Stepwise changes to a minibinder for a peptidylprolyl isomerase

The site on this amniote peptidylprolyl isomerase is a mostly helical surface where aromatic and aliphatic side chains lie among charged and polar ones. A binder has to cover nonpolar surface while leaving polar groups with either water or a partner. The binding effects described here were predicted, as were the structures, and nothing was measured.

Target sequence: MQAVIQYGKIVSWLEMEYGLSEKESKASESFLLAAFLNLAMCYLKLREYTKAVECCDKALGLDSANEKGLYRRGEAHLLMNEFESAKGDFEKVLEVNPQNKAARLQISMCQKKAREHNERDRRVYANMFQKFAEQDAKEEASKAMGKKTLEGVTNEKGTKNQAMEEEKPEGHV

Starting binder, 64 residues in two helices joined by a loop: SKRRLIKAGELLLEPNEVLKEIIEEDEDDDDDDDDDDEYIQWAIDFLDDQNDQIRKIIEELSSQ

Predicted complex (target, then binder):
């Protein structure tokens, strides 16, 4: 917390500078870049991910190919479940530094979490669709005097439904 | 404004060291490390490199 206040004061001070020589301007940019990158780390630890992205954007405005700025922005996006944005930033990290193993791992994590999110959405829609089909079958069974409950699918599986695979989508891992 | 820039650089050194300590404390608090150790070390190395860079810039400004 104290470090965030100190970085913010330094940023404000540096942004108020004017009339700088070319060399002084480069020094000011280097200090601002350091402050913004470090603020982004502080905000990530404080779980203020939107503020972390803002700081990364400012750092990338000064150095558009900064490996740490791209990585930090990707982290913030991933923690906000913005998987495509996060993956994009980590891919840019690899464009700057192909040797960054952490970025490769983070890309894999983005793909895994995005797949898990899509599978949840698919299950929600499939469950709704099955409810409609079961409701239609109940109406037909009621007219024909037959009774059919909706248990056919919720039988013994209920949890990890590896066991009820007759209509399991190919998307299983 | 050169003196102000030198002061700004000097003021960055302390919070960078504080941030390193905060990152190291997270490692100790967690105890179930692994990949976290590599990430933490990368962050520590980055902050050390920043301070080295900042010191170089201060030195260049002072020599003018």
């Amino acid at each position: 917390m104290q470090a965030v206040i100190q970085y913010g004061k330094i940023v404000s001070w540096l942004e108020m500078e004017y009339g700088l020589s070319e060399k002084e301007s480069k020094a000011s940019e280097s200090f601002l870049l350091a402050a913004f990158l470090n603020l982004a780390m502080c905000y990530l630890k404080l779980r203020e991910y939107t503020k972390a992205v803002e700081c990364c954007d400012k750092a990338l405005g000064l150095d558009s190919a900064n490996e740490k700025g791209l990585y930090r922005r990707g982290e913030a996006h991933l923690l906000m479940n913005e998987f495509e944005s996060a993956k994009g930033d980590f891919e840019k990290v690899l464009e700057v530094n192909p040797q960054n193993k952490a970025a490769r791992l983070q890309i894999s994590m983005c793909q895994k979490k995005a797949r898990e999110h899509n599978e949840r959405d698919r299950r929600v829609y499939a469950n709704m669709f099955q409810k409609f089909a079961e409701q239609d079958a109940k109406e037909e069974a009621s007219k024909a005097m037959g009774k059919k409950t909706l248990e056919g699918v919720t039988n013994e599986k209920g949890t990890k439904n590896q066991a009820m695979e007759e209509e399991k989508p190919e998307g299983h891992v | 404004s050169k003196r102000r820039l030198i002061k700004a650089g000097e003021l960055l050194l302390e919070p960078n060291e504080v941030l390193k300590e905060i990152i190291e404390e997270d490692e100790d608090d967690d105890d179930d490390d692994d990949d976290d150790d590599e990430y933490i070390q990368w962050a520590i190395d980055f902050l050390d490199d920043q301070n080295d860079q900042i010191r170089k810039i201060i030195e260049e400004l002072s020599s003018q």

A script chose the changes, and each step was made from, and compared with, the current lead. Changed residues always belong to the binder.

Step 1 made L5V and D26E in the first helix and I54T in the second. L5 had touched target E24 and S28, D26 had paired with target K45, and I54 had rested on target F31. The prediction was about level, so the starting design remained the lead. V5 shifted to target L20, A27 and F31, while E26 and T54 kept the old partners, suggesting some tolerance at these positions.

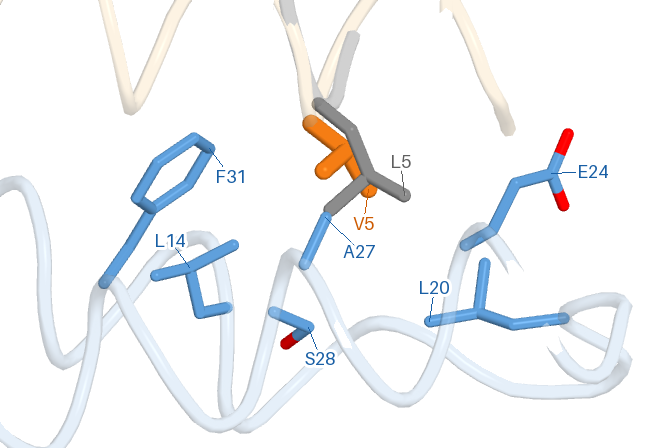
L5V near target L20, E24, S28 and F31, with the old side chain gray, the new one orange and target residues blue. Throughout, dashed lines are the polar contacts of just the one model drawn; the description keeps to bonds found in a majority of the models.

Step 2 combined D31G in the loop with Y39V and A43D in the second helix. D31 had no stable partner, Y39 had touched target Y71 and hydrogen-bonded to E75, and A43 had grazed target M41 and R72. The modelled interface improved, and all three changes were kept. D43 lay against target M41 and formed salt bridges with K68 and R72. Placing a carboxylate beside these basic residues plausibly outweighed the lost tyrosine contacts, though no change was isolated.

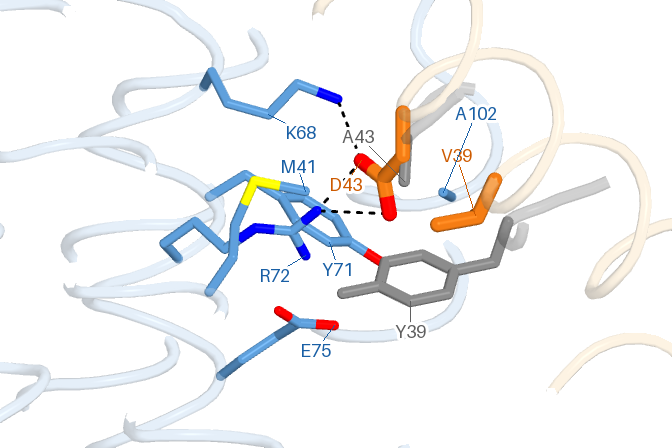
Y39V and A43D with target M41, K68, Y71, R72 and E75.

Step 3 tried L12I, E14H and I23E in the first helix. L12 had sat among target Y7, I10, F31 and A35, E14 had brushed target Q6, and I23 had touched target K45. The variant came out far behind in the prediction. I12 gained target A34 but lost Y7 and A35, and binder P15 lost its backbone hydrogen bond to target Y7. H14 and E23 found no lasting partners. Isoleucine branches nearer the backbone than leucine and may have fitted this hollow poorly.

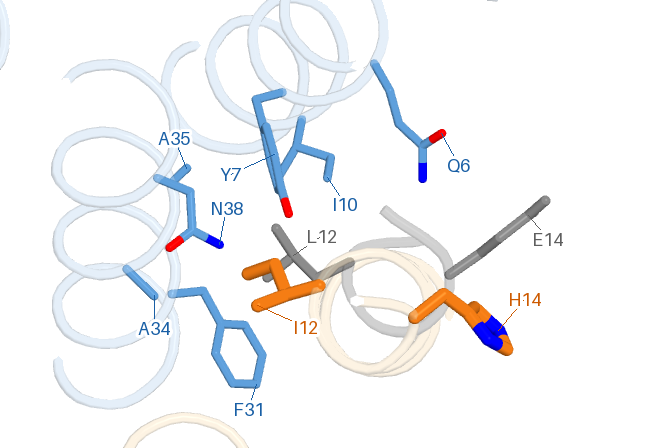
L12I and E14H with target Q6, Y7, I10, F31 and A35.

Step 4 introduced L5Y, V39F and W42M. L5 had touched target E24, S28 and F31, V39 had skimmed target Y71 and A102, and W42 had lain against target E67, K68 and Y71. The modelled interface deteriorated. Y5 reached target L14, E17 and L20, F39 only brushed target A102, and M42 made no stable contact. Losing the broad indole ring was a likely cost.

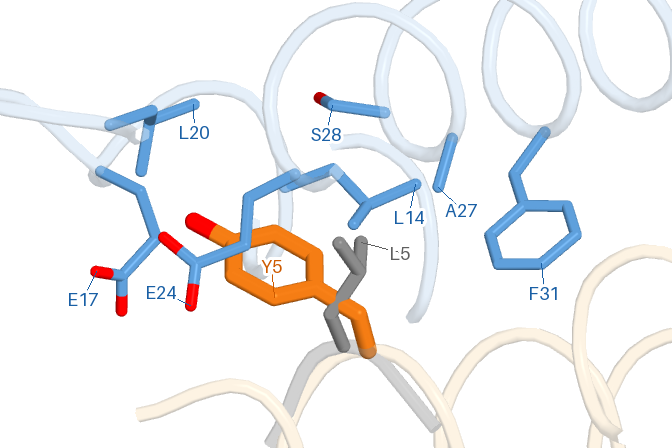
L5Y with target L14, E17, L20, E24 and S28.

Step 5 made L5R, K7V and L11V. L5 had met target E24, S28 and F31, K7 had leaned on target W13, and L11 had covered target I10 and W13. The prediction put this variant far behind. It could not be placed reliably on the target, so its contacts were unknown. Shortening both side chains beside target W13 may have uncovered that ring.

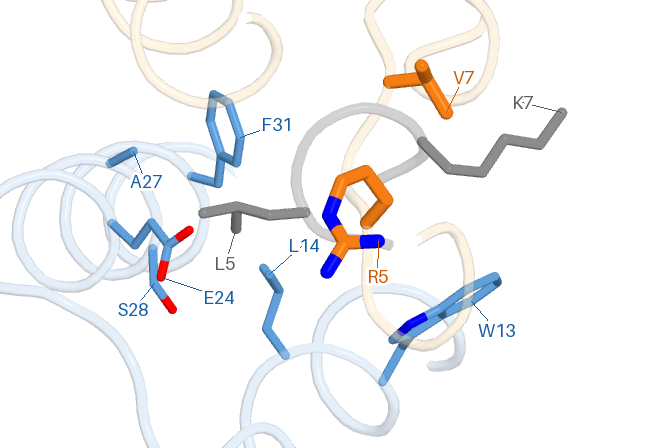
L5R and K7V, laid onto the current lead's pose, near target W13, E24 and F31.

Step 6 brought L12F, L47F and L61K. L12 had filled the hollow between target Y7 and F31, L47 had grazed target N38 and M41, and L61 had grazed target E24 and A27. The modelled interface deteriorated sharply. F12 added target A34, and F47 settled on target N38 and M41, both of which binder L19 lost. The larger rings may have crowded a region that was already filled.

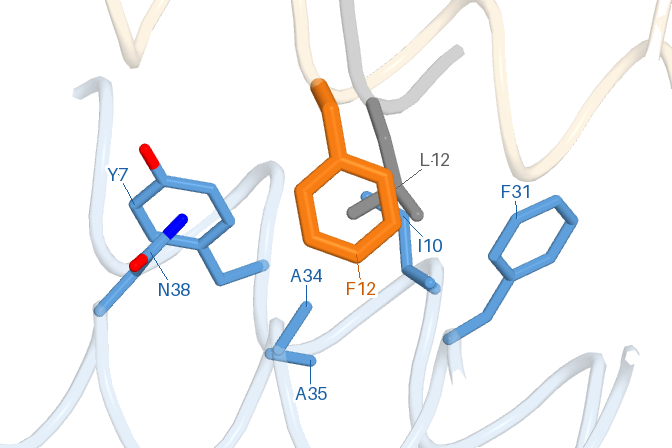
L12F with target Y7, I10, F31, A34 and A35.

Step 7 made P15T, D30P and D35P. P15 had touched target A3, Q6 and Y7, with a backbone hydrogen bond to Y7. D30 had been free in the loop, and D35 had touched target L105. This variant came out ahead in the prediction and became the current lead. T15 and P35 kept the same neighbours, although the hydrogen bond disappeared, and binder L19 gained target Y7. Removing a proline from within the first helix may have steadied it.

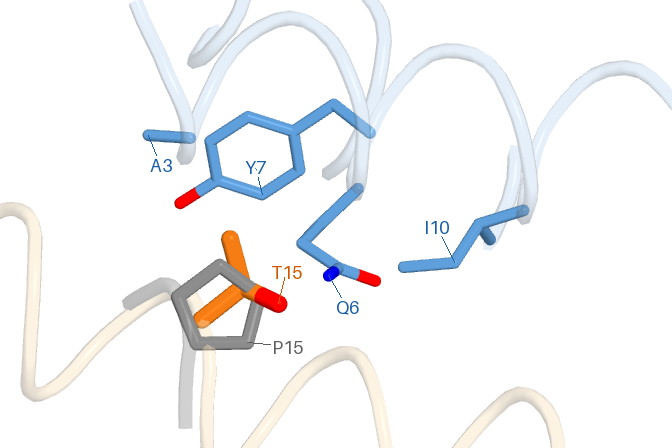
P15T with target A3, Q6, Y7 and I10.

Step 8 repeated L5V and D26E alongside P35H. The old residues had touched target E24 and S28, target K45, and target L105, respectively. The prediction hardly moved, and the lead stood. V5 again turned toward target L20 and F31, E26 kept the salt bridge, and H35 added target A102, while binder I22 lost target K45. Gains and losses may have cancelled.

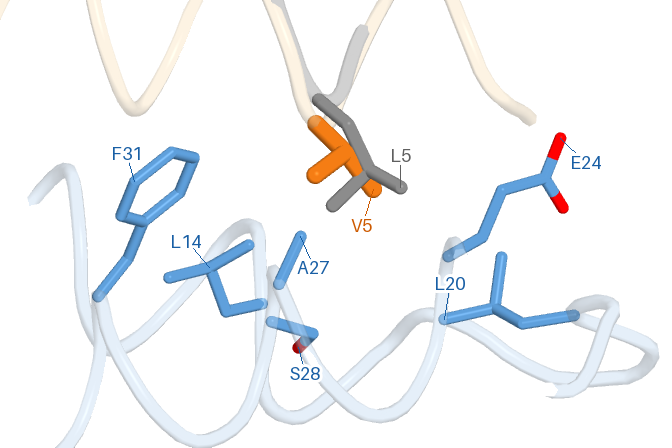
L5V with target L20, E24, S28 and F31.

Step 9 tried R4E, L11Q and L12K. R4 had formed a salt bridge with target E17, and the leucines had together covered target Y7, I10, W13, F31 and A35. A large deterioration of the modelled interface followed. E4 put negative charge beside target E17, Q11 made only glancing contacts, and K12 lay among target I10, A34 and A35. Repulsion and a charge in nonpolar surroundings probably both contributed.

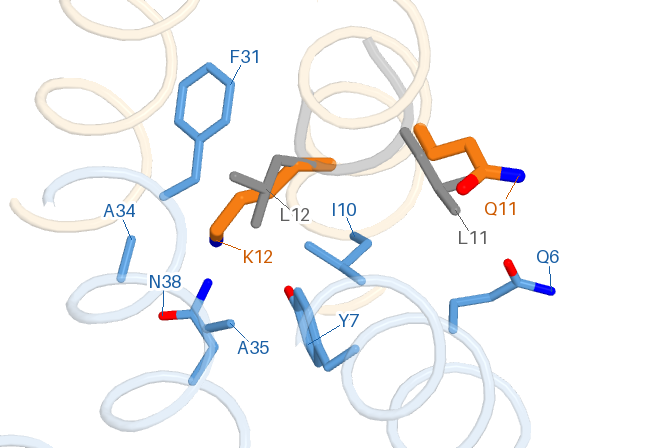
L12K and L11Q with target Y7, I10, F31 and A35.

Step 10 combined R4M, D26E and I54T, at positions that had engaged target E17, K45 and F31, respectively. The variant finished about even in the prediction and was not kept. M4 lay along target W13 and E17, perhaps making up for the lost salt bridge with nonpolar contact. E26 and T54 retained the old partners.

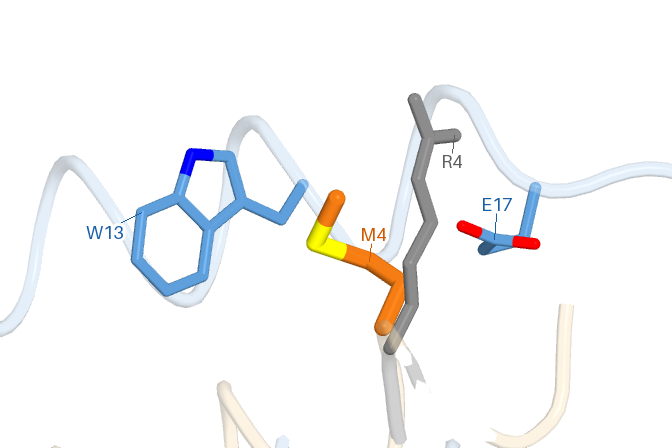
R4M with target W13 and E17.

Step 11 made R4N, L5S and T15V. R4 had paired with target E17, L5 had touched target E24 and S28, and T15 had met target A3, Q6 and Y7. The modelled interface neither improved nor deteriorated appreciably, and the lead stayed. N4 and S5 made only light contact, while binder K2 gained target E24, possibly compensating. V15 kept the same neighbours, suggesting that the threonine hydroxyl was dispensable.

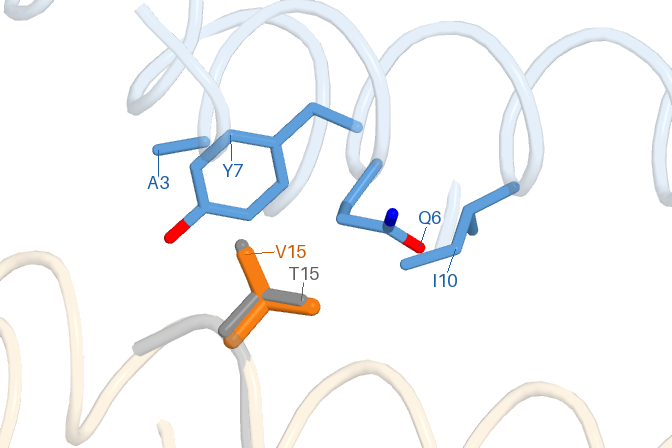
T15V with target A3, Q6, Y7 and I10.

Step 12 joined L12F with I23S and I57A. L12 had occupied its hollow, I23 had brushed target M41 and K45, and I57 had rested on target A27 and F31. The design fell far behind in the prediction. F12 again added target A34, S23 hydrogen-bonded to target K45, and A57 lost target A27. Together with step 6, this suggested that phenylalanine was too bulky here, though it was never tried alone.

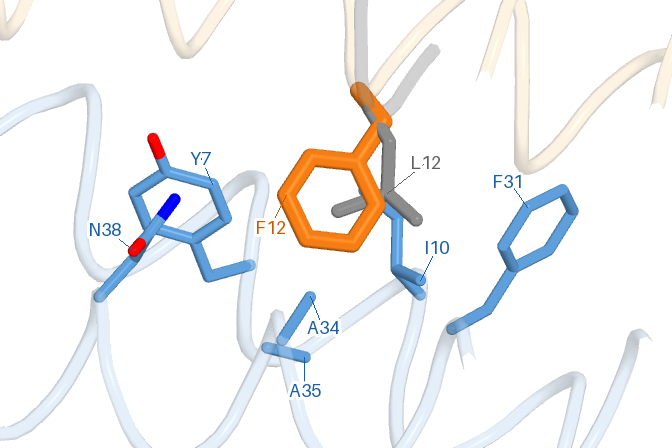
L12F with target Y7, I10, F31, A35 and N38.

Step 13 introduced L19M, D43V and L61Y. L19 had touched target Y7, N38 and C42, D43 had touched target M41 and paired with K68 and R72, and L61 had skimmed target E24 and A27. The modelled interface deteriorated greatly. M19 traded target N38 for A3, and V43 lost the salt bridges. These losses apparently outweighed new hydrogen bonds from Y61 to the backbone of target K23 and E24.

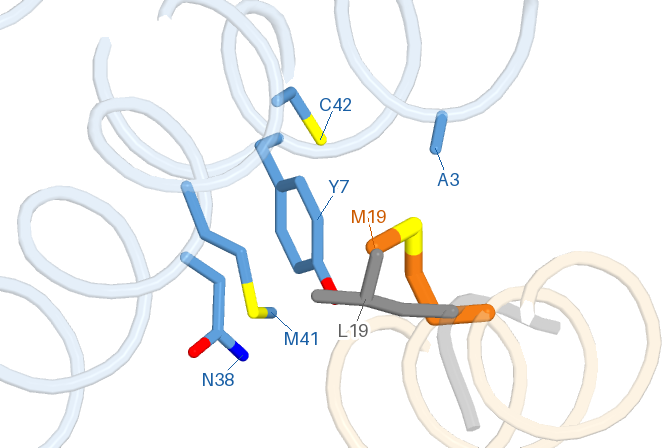
L19M with target A3, Y7, N38 and C42.

Step 14 made F46R, E60G and L61T in the second helix. F46 had covered target L37, M41 and K68, while E60 had grazed target K23 and L61 target E24 and A27. In the prediction, the variant came out behind. Neither R46 nor T61 held a stable contact. Arginine may have been unwelcome near target K68, and glycine may have loosened the helix end.

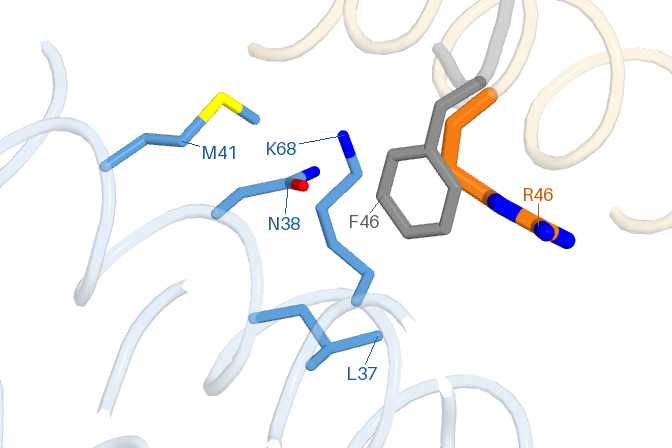
F46R with target L37, N38, M41 and K68.

Step 15 tried L5W, L19I and I22F. L5 had met target E24 and S28, L19 target Y7, N38 and C42, and I22 target K45. Here the modelled interface deteriorated. W5 lay on target E24, A27 and F31, and F22 had no lasting partner. Like M19 earlier, I19 exchanged target N38 for A3, hinting that leucine's shape suited this position better.

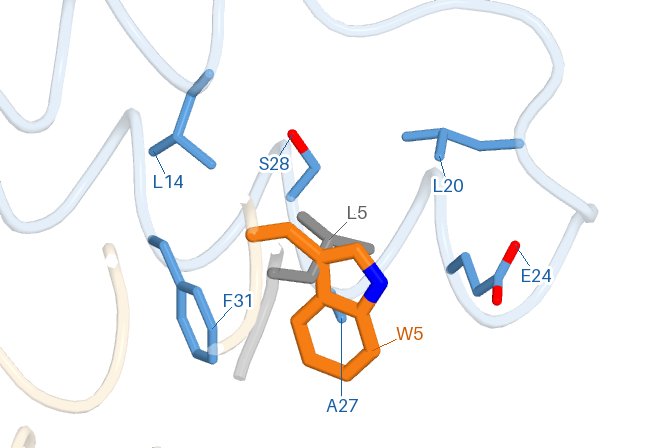
L5W with target E24, A27, S28 and F31.

Step 16 combined I23N, I40K and F46G. I23 had brushed target M41 and K45, I40 had no stable partner, and F46 had lain across target L37, M41 and K68. The prediction placed this variant ahead, and all three changes were carried forward. N23 hydrogen-bonded to target K45, but G46 only grazed target K68, and binder D43 lost its salt bridge to that lysine. The new bond may have helped, yet S23 had made one too in step 12. The contacts did not fully explain the gain.

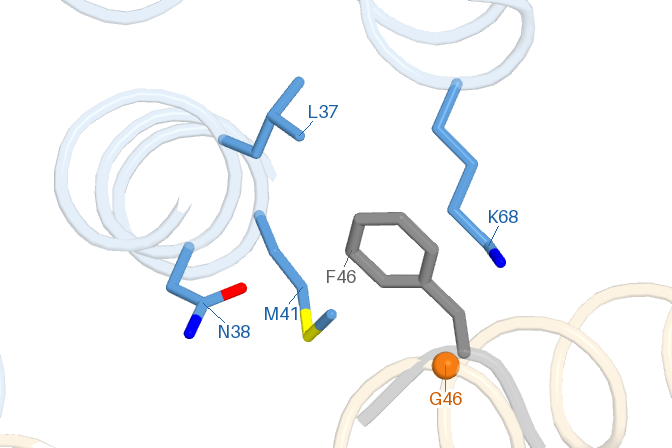
F46G with target L37, N38, M41 and K68.

Step 17 made V18E, P35H and E60A. Of the old residues, only P35 had held a stable contact, with target L105. The modelled interface improved, making this the current lead. H35 reached target A102 as well as L105, while E18 and A60 stayed unengaged. The added contact may have helped, but P35H had also been part of the level result in step 8, so the cause remained uncertain.

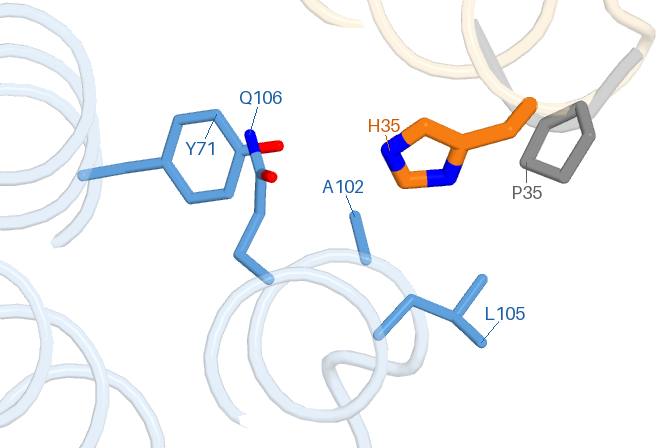
P35H with target Y71, A102, L105 and Q106.

Step 18 brought D37I, D52V and E59A, at second-helix positions with no lasting target contact. The prediction was essentially unchanged, and the lead was retained. The new side chains also stayed off the target, which probably explained why removing these charges mattered little.

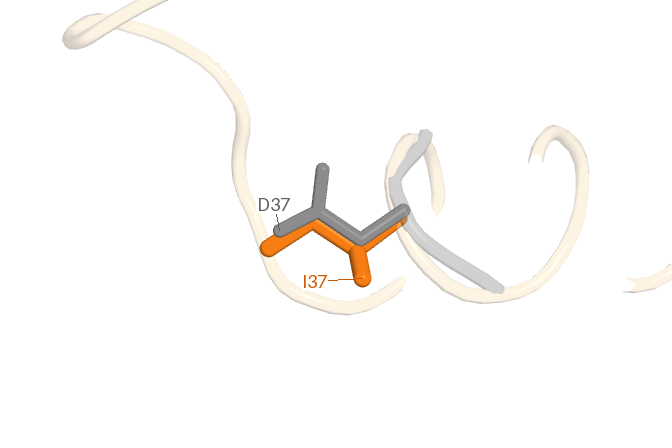
D37I, with no target residue near enough to be drawn.

Step 19 made R4M, D26E and Q41N. R4 and D26 had paired with target E17 and K45, and Q41 had no stable partner. The variant came out far behind in the prediction. M4 lay on target W13 and E17, E26 kept its salt bridge, and N41 stayed unengaged. Binder V39 moved from target Y71 to A102 and L105, which binder H35 lost. Since R4M and D26E had been tolerated in step 10, Q41N or the intervening changes to the lead may have let the second helix shift.

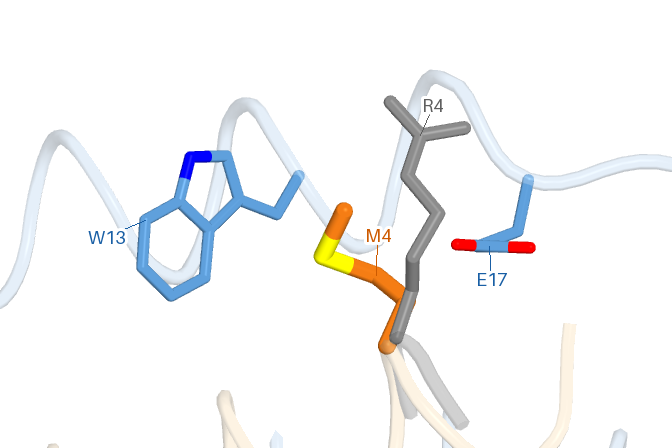
R4M beside target W13 and E17.

The best design was the lead from step 17, which came out far ahead of the start in the prediction, with a confidently modelled interface. It carried P15T, V18E, I23N, D30P, D31G, D35H, Y39V, I40K, A43D, F46G and E60A.

Final sequence: SKRRLIKAGELLLETNEELKEINEEDEDDPGDDDHDDEVKQWDIDGLDDQNDQIRKIIEALSSQ

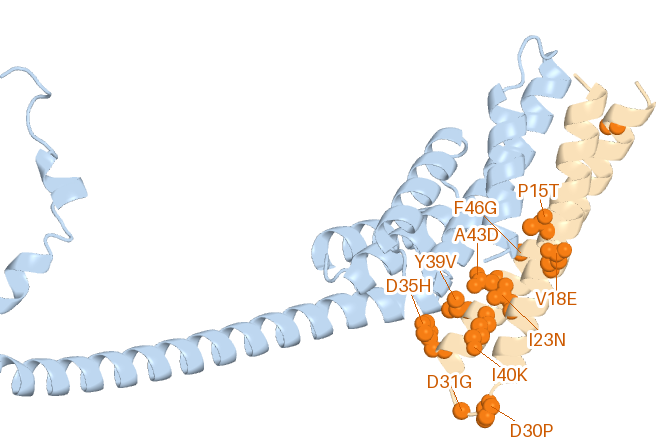
The final complex, with the target pale blue, the binder pale orange and side chains that differ from the start as orange spheres.

Because changes came in groups, the preferences at single positions are inferences. The predictions favored a first helix with L12 among target Y7, I10, F31 and A35, L19 beside target N38 and C42, and K7 and L11 against target W13. Threonine or valine suited binder position 15. Polar partners completed this face, with N16 bonding to target Y7 and N38, and N23 and an acid at position 26 meeting target K45. On the second helix, the favored design held H35 by target A102 and L105, W42 against target E67, K68 and Y71, D43 beside target R72, and I57 over target A27 and F31.

The predictions tolerated smaller residues at binder position 5, threonine at 54 and glycine at 46. They went against variants that replaced L12, L19, W42 or D43, enlarged position 5, shortened the side chains over target W13, put an acid beside target E17, or put arginine at position 46 beside target K68.